Tuning a minibinder against a Sel1 repeat protein

The starting design was a helical minibinder of 85 residues, modelled with its first, third and fourth helices against a mostly helical face of a Sel1 repeat family protein from Saccharophagus degradans. All structures and binding outcomes here were computed, and none was measured in an experiment.

Target sequence: MYSIGLGYGFAGKHNLEKAYYILAAAEEVPAAYLALGNIYRESDMDQAIAWYVRFANTKSEGYGYGAYMLSGIYQKLEQPEKASYWLSVCIESSMGADCVK

Starting binder: DEEDEEDEELEALLAVILRVYRRARRRRGESEEEAEEFLAVIAAVITTGSAEAYEALADKLQRFISSLGDEDREEFRARIAEVAQ

Structure prediction before any mutation:
Amino acid sequence: MYSIGLGYGFAGKHNLEKAYYILAAAEEVPAAYLALGNIYRESDMDQAIAWYVRFANTKSEGYGYGAYMLSGIYQKLEQPEKASYWLSVCIESSMGADCVK
Amino acid sequence: DEEDEEDEELEALLAVILRVYRRARRRRGESEEEAEEFLAVIAAVITTGSAEAYEALADKLQRFISSLGDEDREEFRARIAEVAQ
Repeated sequence: MYSIGLGYGFAGKHNLEKAYYILAAAEEVPAAYLALGNIYRESDMDQAIAWYVRFANTKSEGYGYGAYMLSGIYQKLEQPEKASYWLSVCIESSMGADCVK
Repeated sequence: DEEDEEDEELEALLAVILRVYRRARRRRGESEEEAEEFLAVIAAVITTGSAEAYEALADKLQRFISSLGDEDREEFRARIAEVAQ
């Protein structure tokens, strides 16, 4: 399902892309959580947060990038306590010092 | 045009999801109220396409899929994949 979503994205069919990511997210595929966070990042910040939190909480490969995105979002929202929390989650991941770049 | 084709394909996908859901629900004896809630979410995706409607769909589907045995999950995936061809 996630790979089908990628295919529709390359084809420019973004409603189908999103629908197949939703199906993959329903099966708890971590890559789909990240993809949905990215889709909503500039159009629906509350939804982007919700999906990035789901991704980071999987602790799967790359979860630190989800925490990195969340820290940036909360900095933009002027919520420094939440931004610091997610930055610490990012630093604890394999990203380490890259979280502060 | 191409936008109409995408909308038709999306509606076909959602119709297959609903059909699979209703079939499994009848076997399990789930309430009509639960089925109505699922239908309302599908309708909201079709009419609004909102991020909230899609999130609700993911939540409903996750609960449904988690209730399925391995064979039913594989059949669900196979039915969905047929739509994408």

On the binder's first helix, E6 hydrogen-bonded to the target backbone at H14, N15 and L16, while L13 and I17 met target L23. The third helix laid Y54, L57 and A58 against target I22, and L61, Q62 and I65 against target A26. The fourth covered target M1 and I4. Salt bridges joined binder E55 and D59 to target R54, and binder R77 to target E27. Each new design was made by mutating the best binder so far, called the reference, and was compared with it.

The first design combined E6D, I17V, E55R and S66R and was computed to be favorable. On the third helix, S66 had only grazed target E28, whereas the longer, positive arginine formed a salt bridge with it. Binder R55 kept the hydrogen bond to target Q47 and added packing against A50, though it now faced target R54 with a like charge. The shorter D6 lost its backbone hydrogen bonds, and V17 only brushed target L23. The new bridge may have outweighed these costs, but no mutation was tested alone. All four entered the new reference.

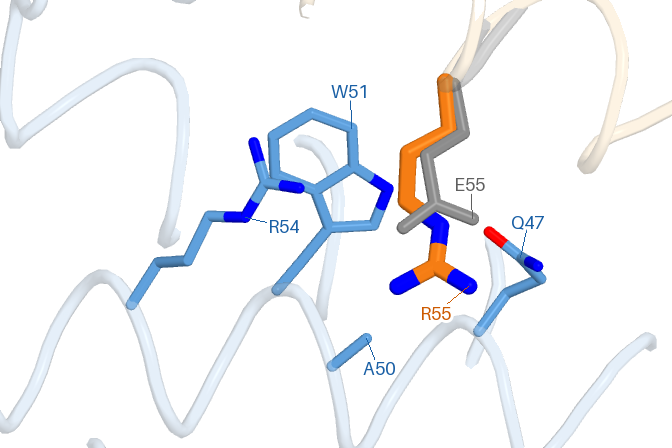
E55R beside target Q47, A50, W51 and R54, with the old side chain in gray, the new one in orange and target residues in blue. Throughout, dashed lines are the polar contacts of just the one model drawn; the description keeps to bonds found in a majority of the models.

D4E, E52S, Q62R and I80P together were computed to be strongly unfavorable. The binder could not be placed reliably, leaving no new contacts to read. In the reference, Q62 had rested on target A26 and E28, and I80 on target M1. Proline lacks the backbone hydrogen that a helix relies on, so a disrupted fourth helix was one plausible cause.

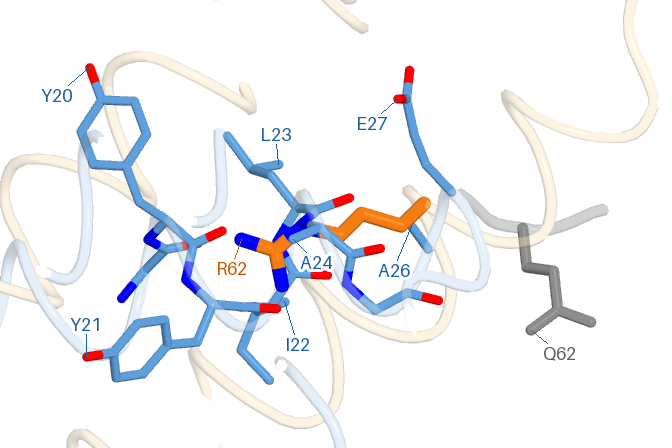
Q62R laid onto the reference pose, with target residues A19 through E27.

The prediction for D6S, E9W, Y54D and I65Y was highly unfavorable, and no dependable pose emerged. The set removed the salt bridge from binder E9 to target K13 and replaced the Y54 ring, which had covered target K18, A19 and I22, with a short acid. Aspartate probably suited that largely nonpolar patch poorly.

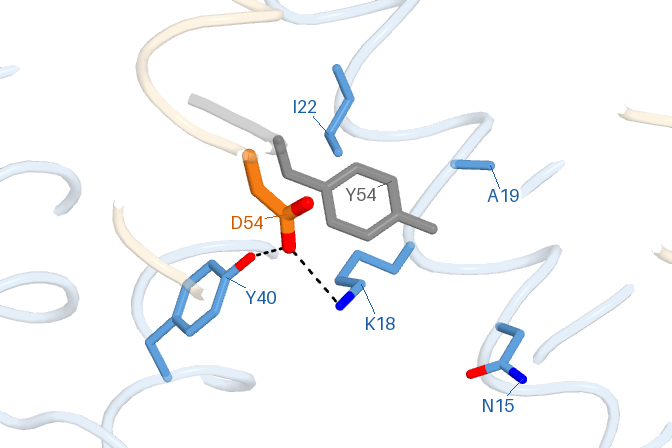
Y54D with target N15, K18, A19, I22 and Y40.

Pairing L10K with L61V was computed to be very unfavorable and left the binding mode uncertain. Binder L10 had lightly touched target L16 and A19, where lysine would bring a charge to nonpolar surface. Binder L61 had sat against target A26, whose small side chain a shorter valine might fail to reach. Either could have been responsible.

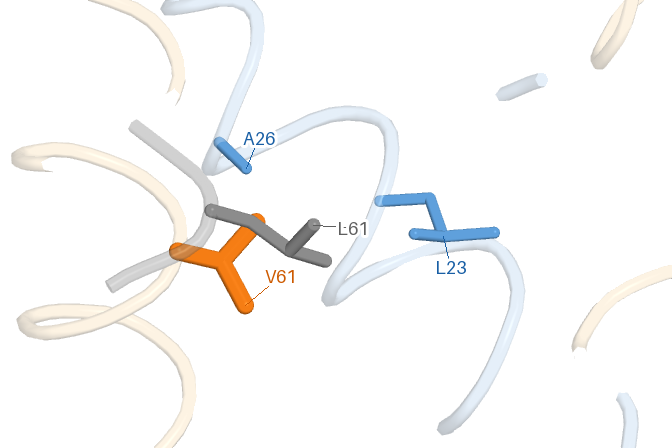
L61V near target L23 and A26.

A design with D6E, E9I, Y54W and I65R came out as strongly unfavorable in the calculations. Several contacts looked promising: E6 regained hydrogen bonds to the target backbone, W54 extended to target N15, and R65 paired with target E27. However, I9 could not bridge to target K13, binder A51 left target Y40 and Q47, and binder R55 lost its hydrogen bond. The larger side chains may have shifted the third helix, though the contacts did not explain so large a drop.

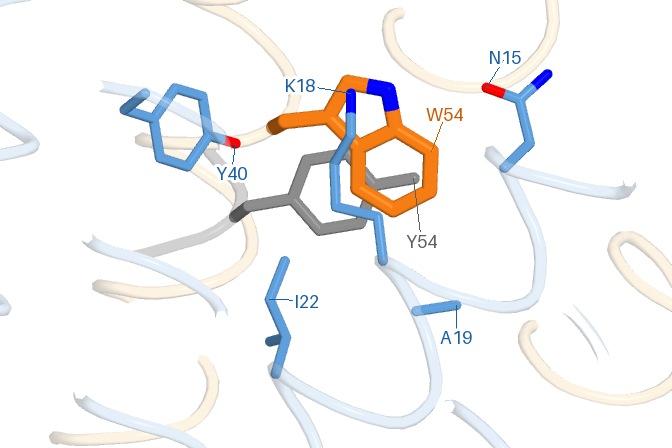
Y54W among target N15, K18, A19, I22 and Y40.

G49A with I80L was computed to be unfavorable. Binder position 49, in a loop, only skimmed target K18 before and after. On the fourth helix, L80 met target L23 instead of M1, and binder F76 also lost M1. Uncovering that methionine may have cost more than the new packing returned.

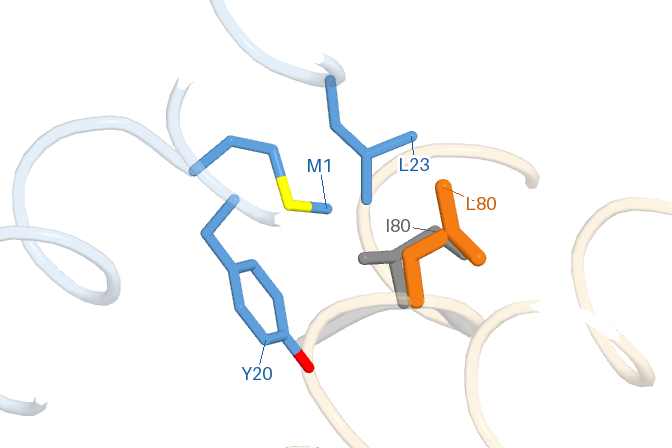
I80L with target M1, Y20 and L23.

The computed effect of D4E, R55F, I80A and A81E was unfavorable. Binder F55 lay against target Q47, A50, W51 and R54, but its ring could not supply arginine's hydrogen bond. The small A80 gave up packing with target M1 and made a backbone hydrogen bond to target Y20. Binder E81 hydrogen-bonded to the backbone of target M1, while binder position 4 stayed clear of the interface. The losses at 55 and 80 perhaps outweighed the gains.

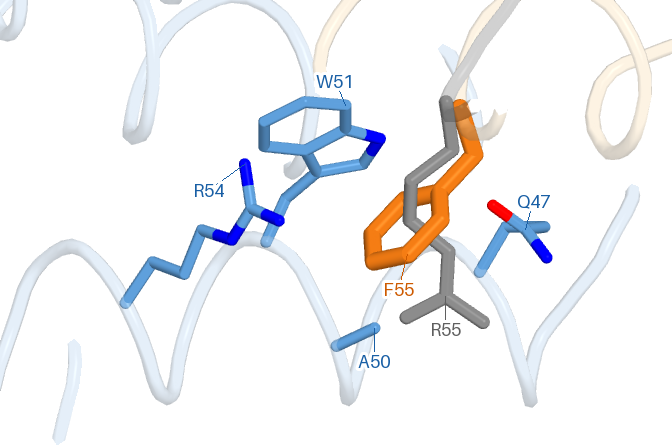
R55F beside target Q47, A50, W51 and R54.

L13Y, R55E, R66K and A84V were predicted to be deeply unfavorable, with no trustworthy placement of the binder. Its L13 had fitted against target Y20 and L23, and its A84 against target I4, so larger residues may have crowded both sites. Glutamate at 55 had been accommodated in the starting design and seemed an unlikely sole cause.

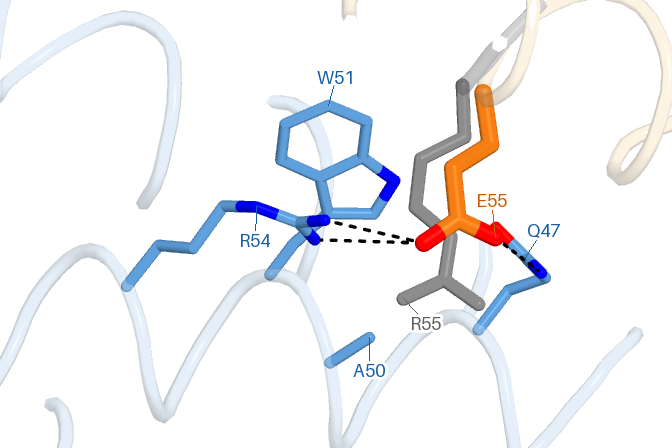
R55E with target Q47, A50, W51 and R54.

Q62E plus I80V was computed to be unfavorable. Binder V80 kept target M1 and added contacts with target L23 and Y20. At binder position 62, however, a neutral glutamine lying against target E28 became a negative charge beside it, and neighboring L61 lost target A26. Repulsion between the two acids was a likely contributor.

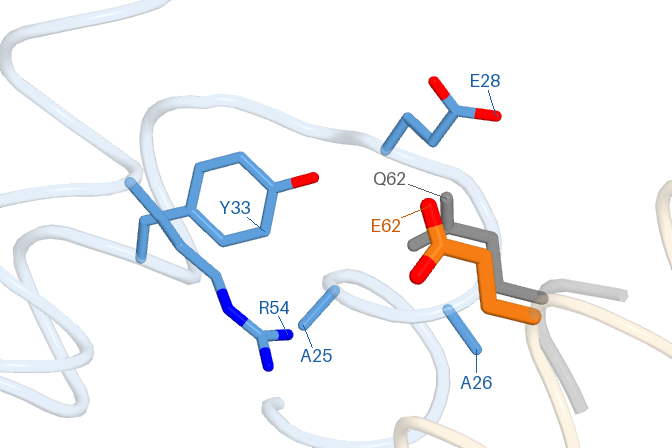
Q62E near target A25, A26, E28, Y33 and R54.

For E9N with R55L, the prediction was unfavorable. Binder N9 still touched target L16 but lost the bridge to K13. Binder L55 retained only target W51, giving up Q47 and A50. Leucine's shorter reach and lack of a polar tip may have mattered, and new hydrogen bonds from binder D6 to the target backbone did not compensate.

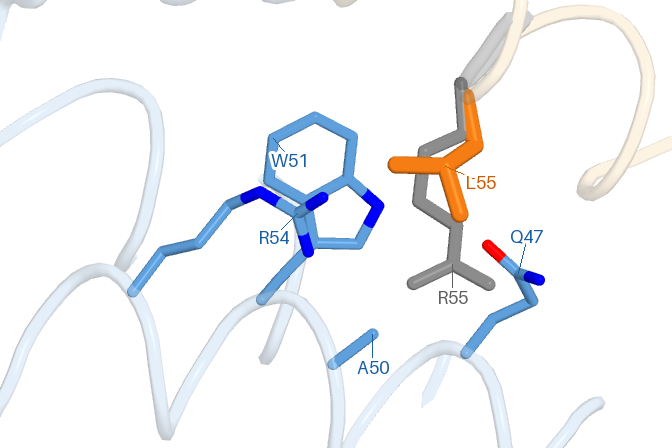
R55L alongside target Q47, A50, W51 and R54.

Combining E9I, R55K, Q62K and R66N was computed to be sharply unfavorable, and the complex could not be modelled with confidence. Neutral residues replaced binder E9 and R66, the partners of target K13 and E28. Losing salt bridges on both the first and third helices may have been too much at once.

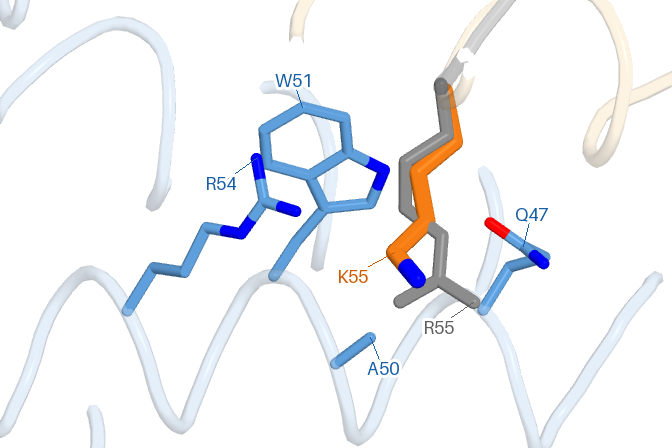
R55K near target Q47, A50, W51 and R54.

I65L with A81E was computed to be favorable. Binder L65 covered target A26 and E27 just as isoleucine had. The clearer change was on the fourth helix, where A81 had scarcely reached target I4. Glutamate lay against both M1 and I4 of the target and hydrogen-bonded to the M1 backbone. That plausibly helped, although A81E had also appeared in an unfavorable set and was never tested alone. Both mutations were carried into the new reference.

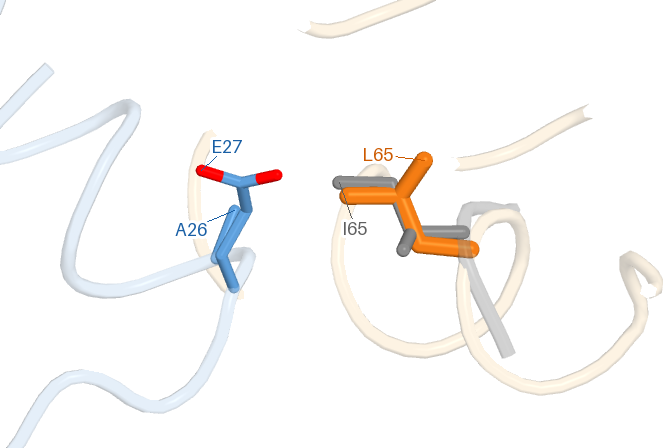
I65L against target A26 and E27.

The calculations rated D6E, E9D, Y54R and L57H as highly unfavorable and gave no reliable pose. Binder Y54 and L57 had both covered target I22. A charged arginine and a polar histidine were probably poor substitutes around that hydrophobic side chain.

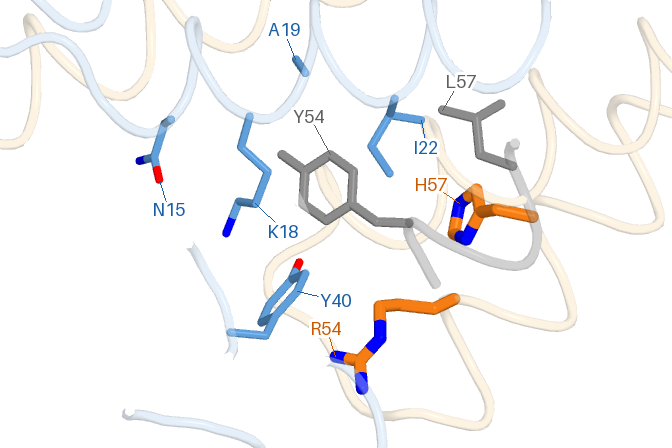
Y54R and L57H laid onto the reference pose, with target N15, K18, A19, I22 and Y40.

D1N, R55K, I80V and V83P were computed to be roughly neutral, so the reference stayed. Binder K55 held target W51 but lost Q47 and A50, while V80 kept target M1 and gained L23 and a backbone hydrogen bond to Y20. Binder N1 made no lasting contact, and P83 only brushed target Y8 and Y20. Gains and losses may have cancelled.

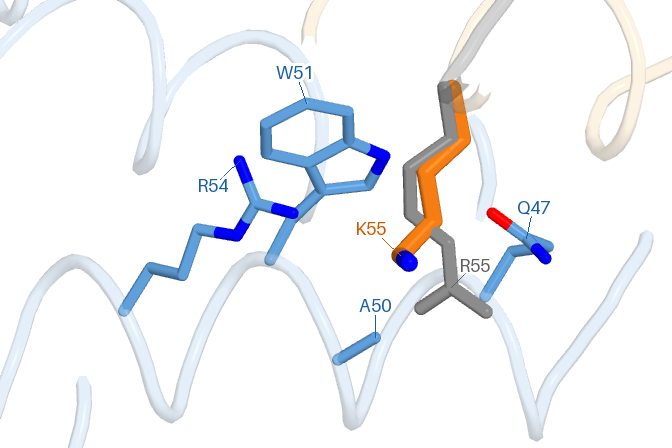
R55K with target Q47, A50, W51 and R54.

D1S, E9Q, E52S and E81V left predicted binding about unchanged and were not kept. Binder Q9 lost the bridge to target K13, and V81 kept target I4 but let go of M1. Meanwhile, S52 removed a negative charge from beside target D44, which may have offset those losses. Neither the K13 bridge nor the M1 hydrogen bond appeared indispensable.

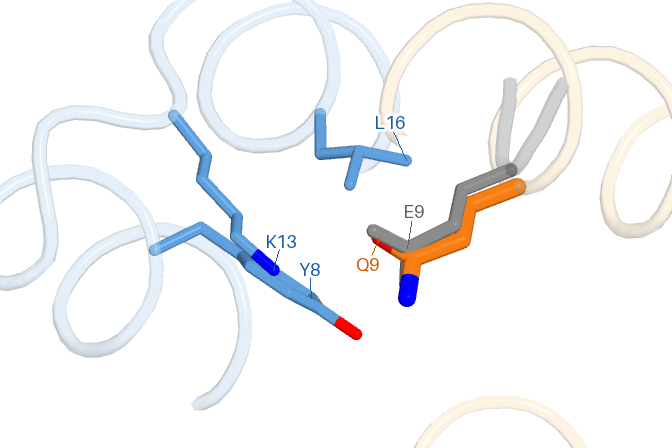
E9Q near target Y8, K13 and L16.

L10K with R77E was computed to be strongly unfavorable, with no convincing pose. Binder R77 had lain against target M1 and formed a salt bridge with target E27, so reversing its charge would set acid against acid. Yet L10K had now appeared in two very unfavorable designs and could also have been the cause.

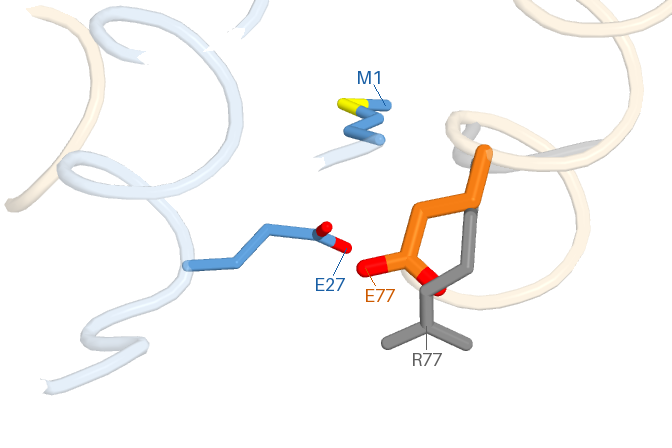
R77E laid onto the reference pose, with target M1 and E27.

The predicted effect of A51I and E52A was very unfavorable, and the binder's position was unresolved. Its A51 had nestled against target Y40 and Q47, where a branched isoleucine may not have fitted. Removing the acid at binder position 52 had been tolerated in a neutral design, making crowding the likelier explanation.

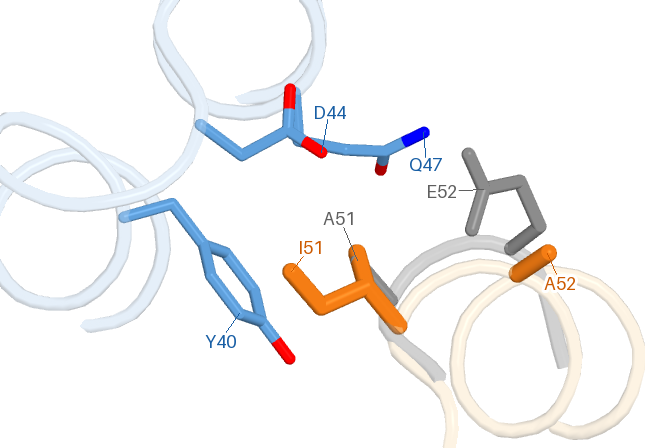
A51I and E52A beside target Y40, D44 and Q47.

E52S, R55S, Q62A and R79A were computed to be unfavorable. Binder S55 only grazed target Q47 and W51, and A62 kept target A26 but lost E28. Binder S52 hardly reached the target, and position 79 had no steady contact in either form. Thinner packing along the third helix probably contributed.

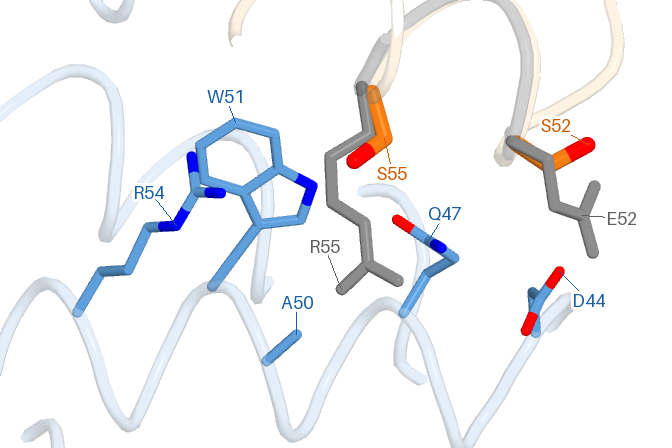
R55S and E52S with target D44, Q47, A50, W51 and R54.

A design carrying E9K, L13I, V17L and E52H gave an unfavorable prediction. Binder K9 lost the bridge to target K13, I13 preserved contact with target Y20 and L23, L17 only skimmed that same L23, and H52 brushed target Q47. Elsewhere, binder Y54 lost target A19 and binder E81 packed less against target M1. Several small losses may have added up.

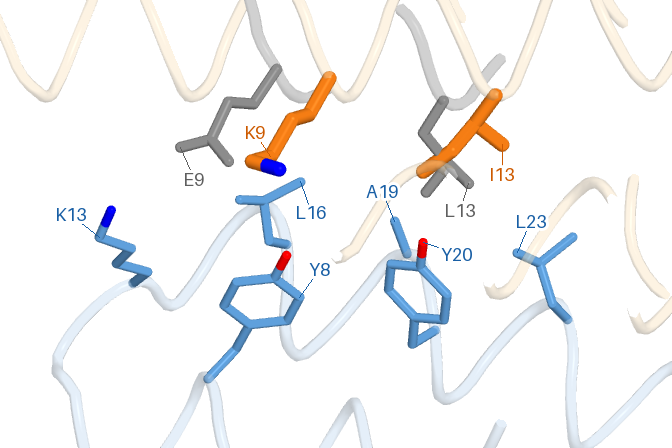
L13I and E9K with target Y8, K13, L16, A19, Y20 and L23.

The best design overall carried E6D, I17V, E55R, I65L, S66R and A81E. It was computed to be favorable relative to the start, and its interface was modelled with confidence.

Final binder: DEEDEDDEELEALLAVVLRVYRRARRRRGESEEEAEEFLAVIAAVITTGSAEAYRALADKLQRFLRSLGDEDREEFRARIEEVAQ

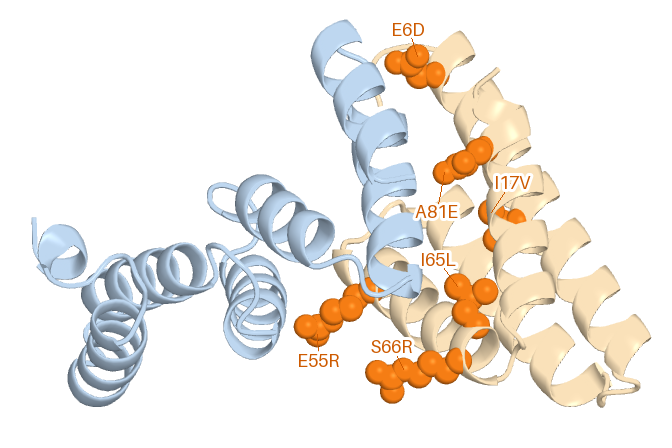
The final complex, with the target in pale blue, the binder in pale orange and side chains that differ from the start as orange spheres.

Because mutations came in groups, the lessons for single positions remained inferences. The predictions favored a hydrophobic center, with binder L13 and V17 on target L23, Y54 and L57 around target I22, and leucines at 61 and 65 over target A26. They favored a small alanine at binder position 51, a long arginine at 55 spanning target Q47 and W51, and neutral glutamine at 62. Isoleucine or valine at 80 kept target M1 covered, and glutamate at 81 could reach its backbone.

Around that center, the predictions favored complementary charges: binder R77 and R66 opposite target E27 and E28, binder D59 opposite target R54 and, less strictly, binder E9 opposite target K13. They argued against designs with charges at binder positions 10 or 54, acids at 62 or 77, extra bulk at 13 or 51, or proline at 80.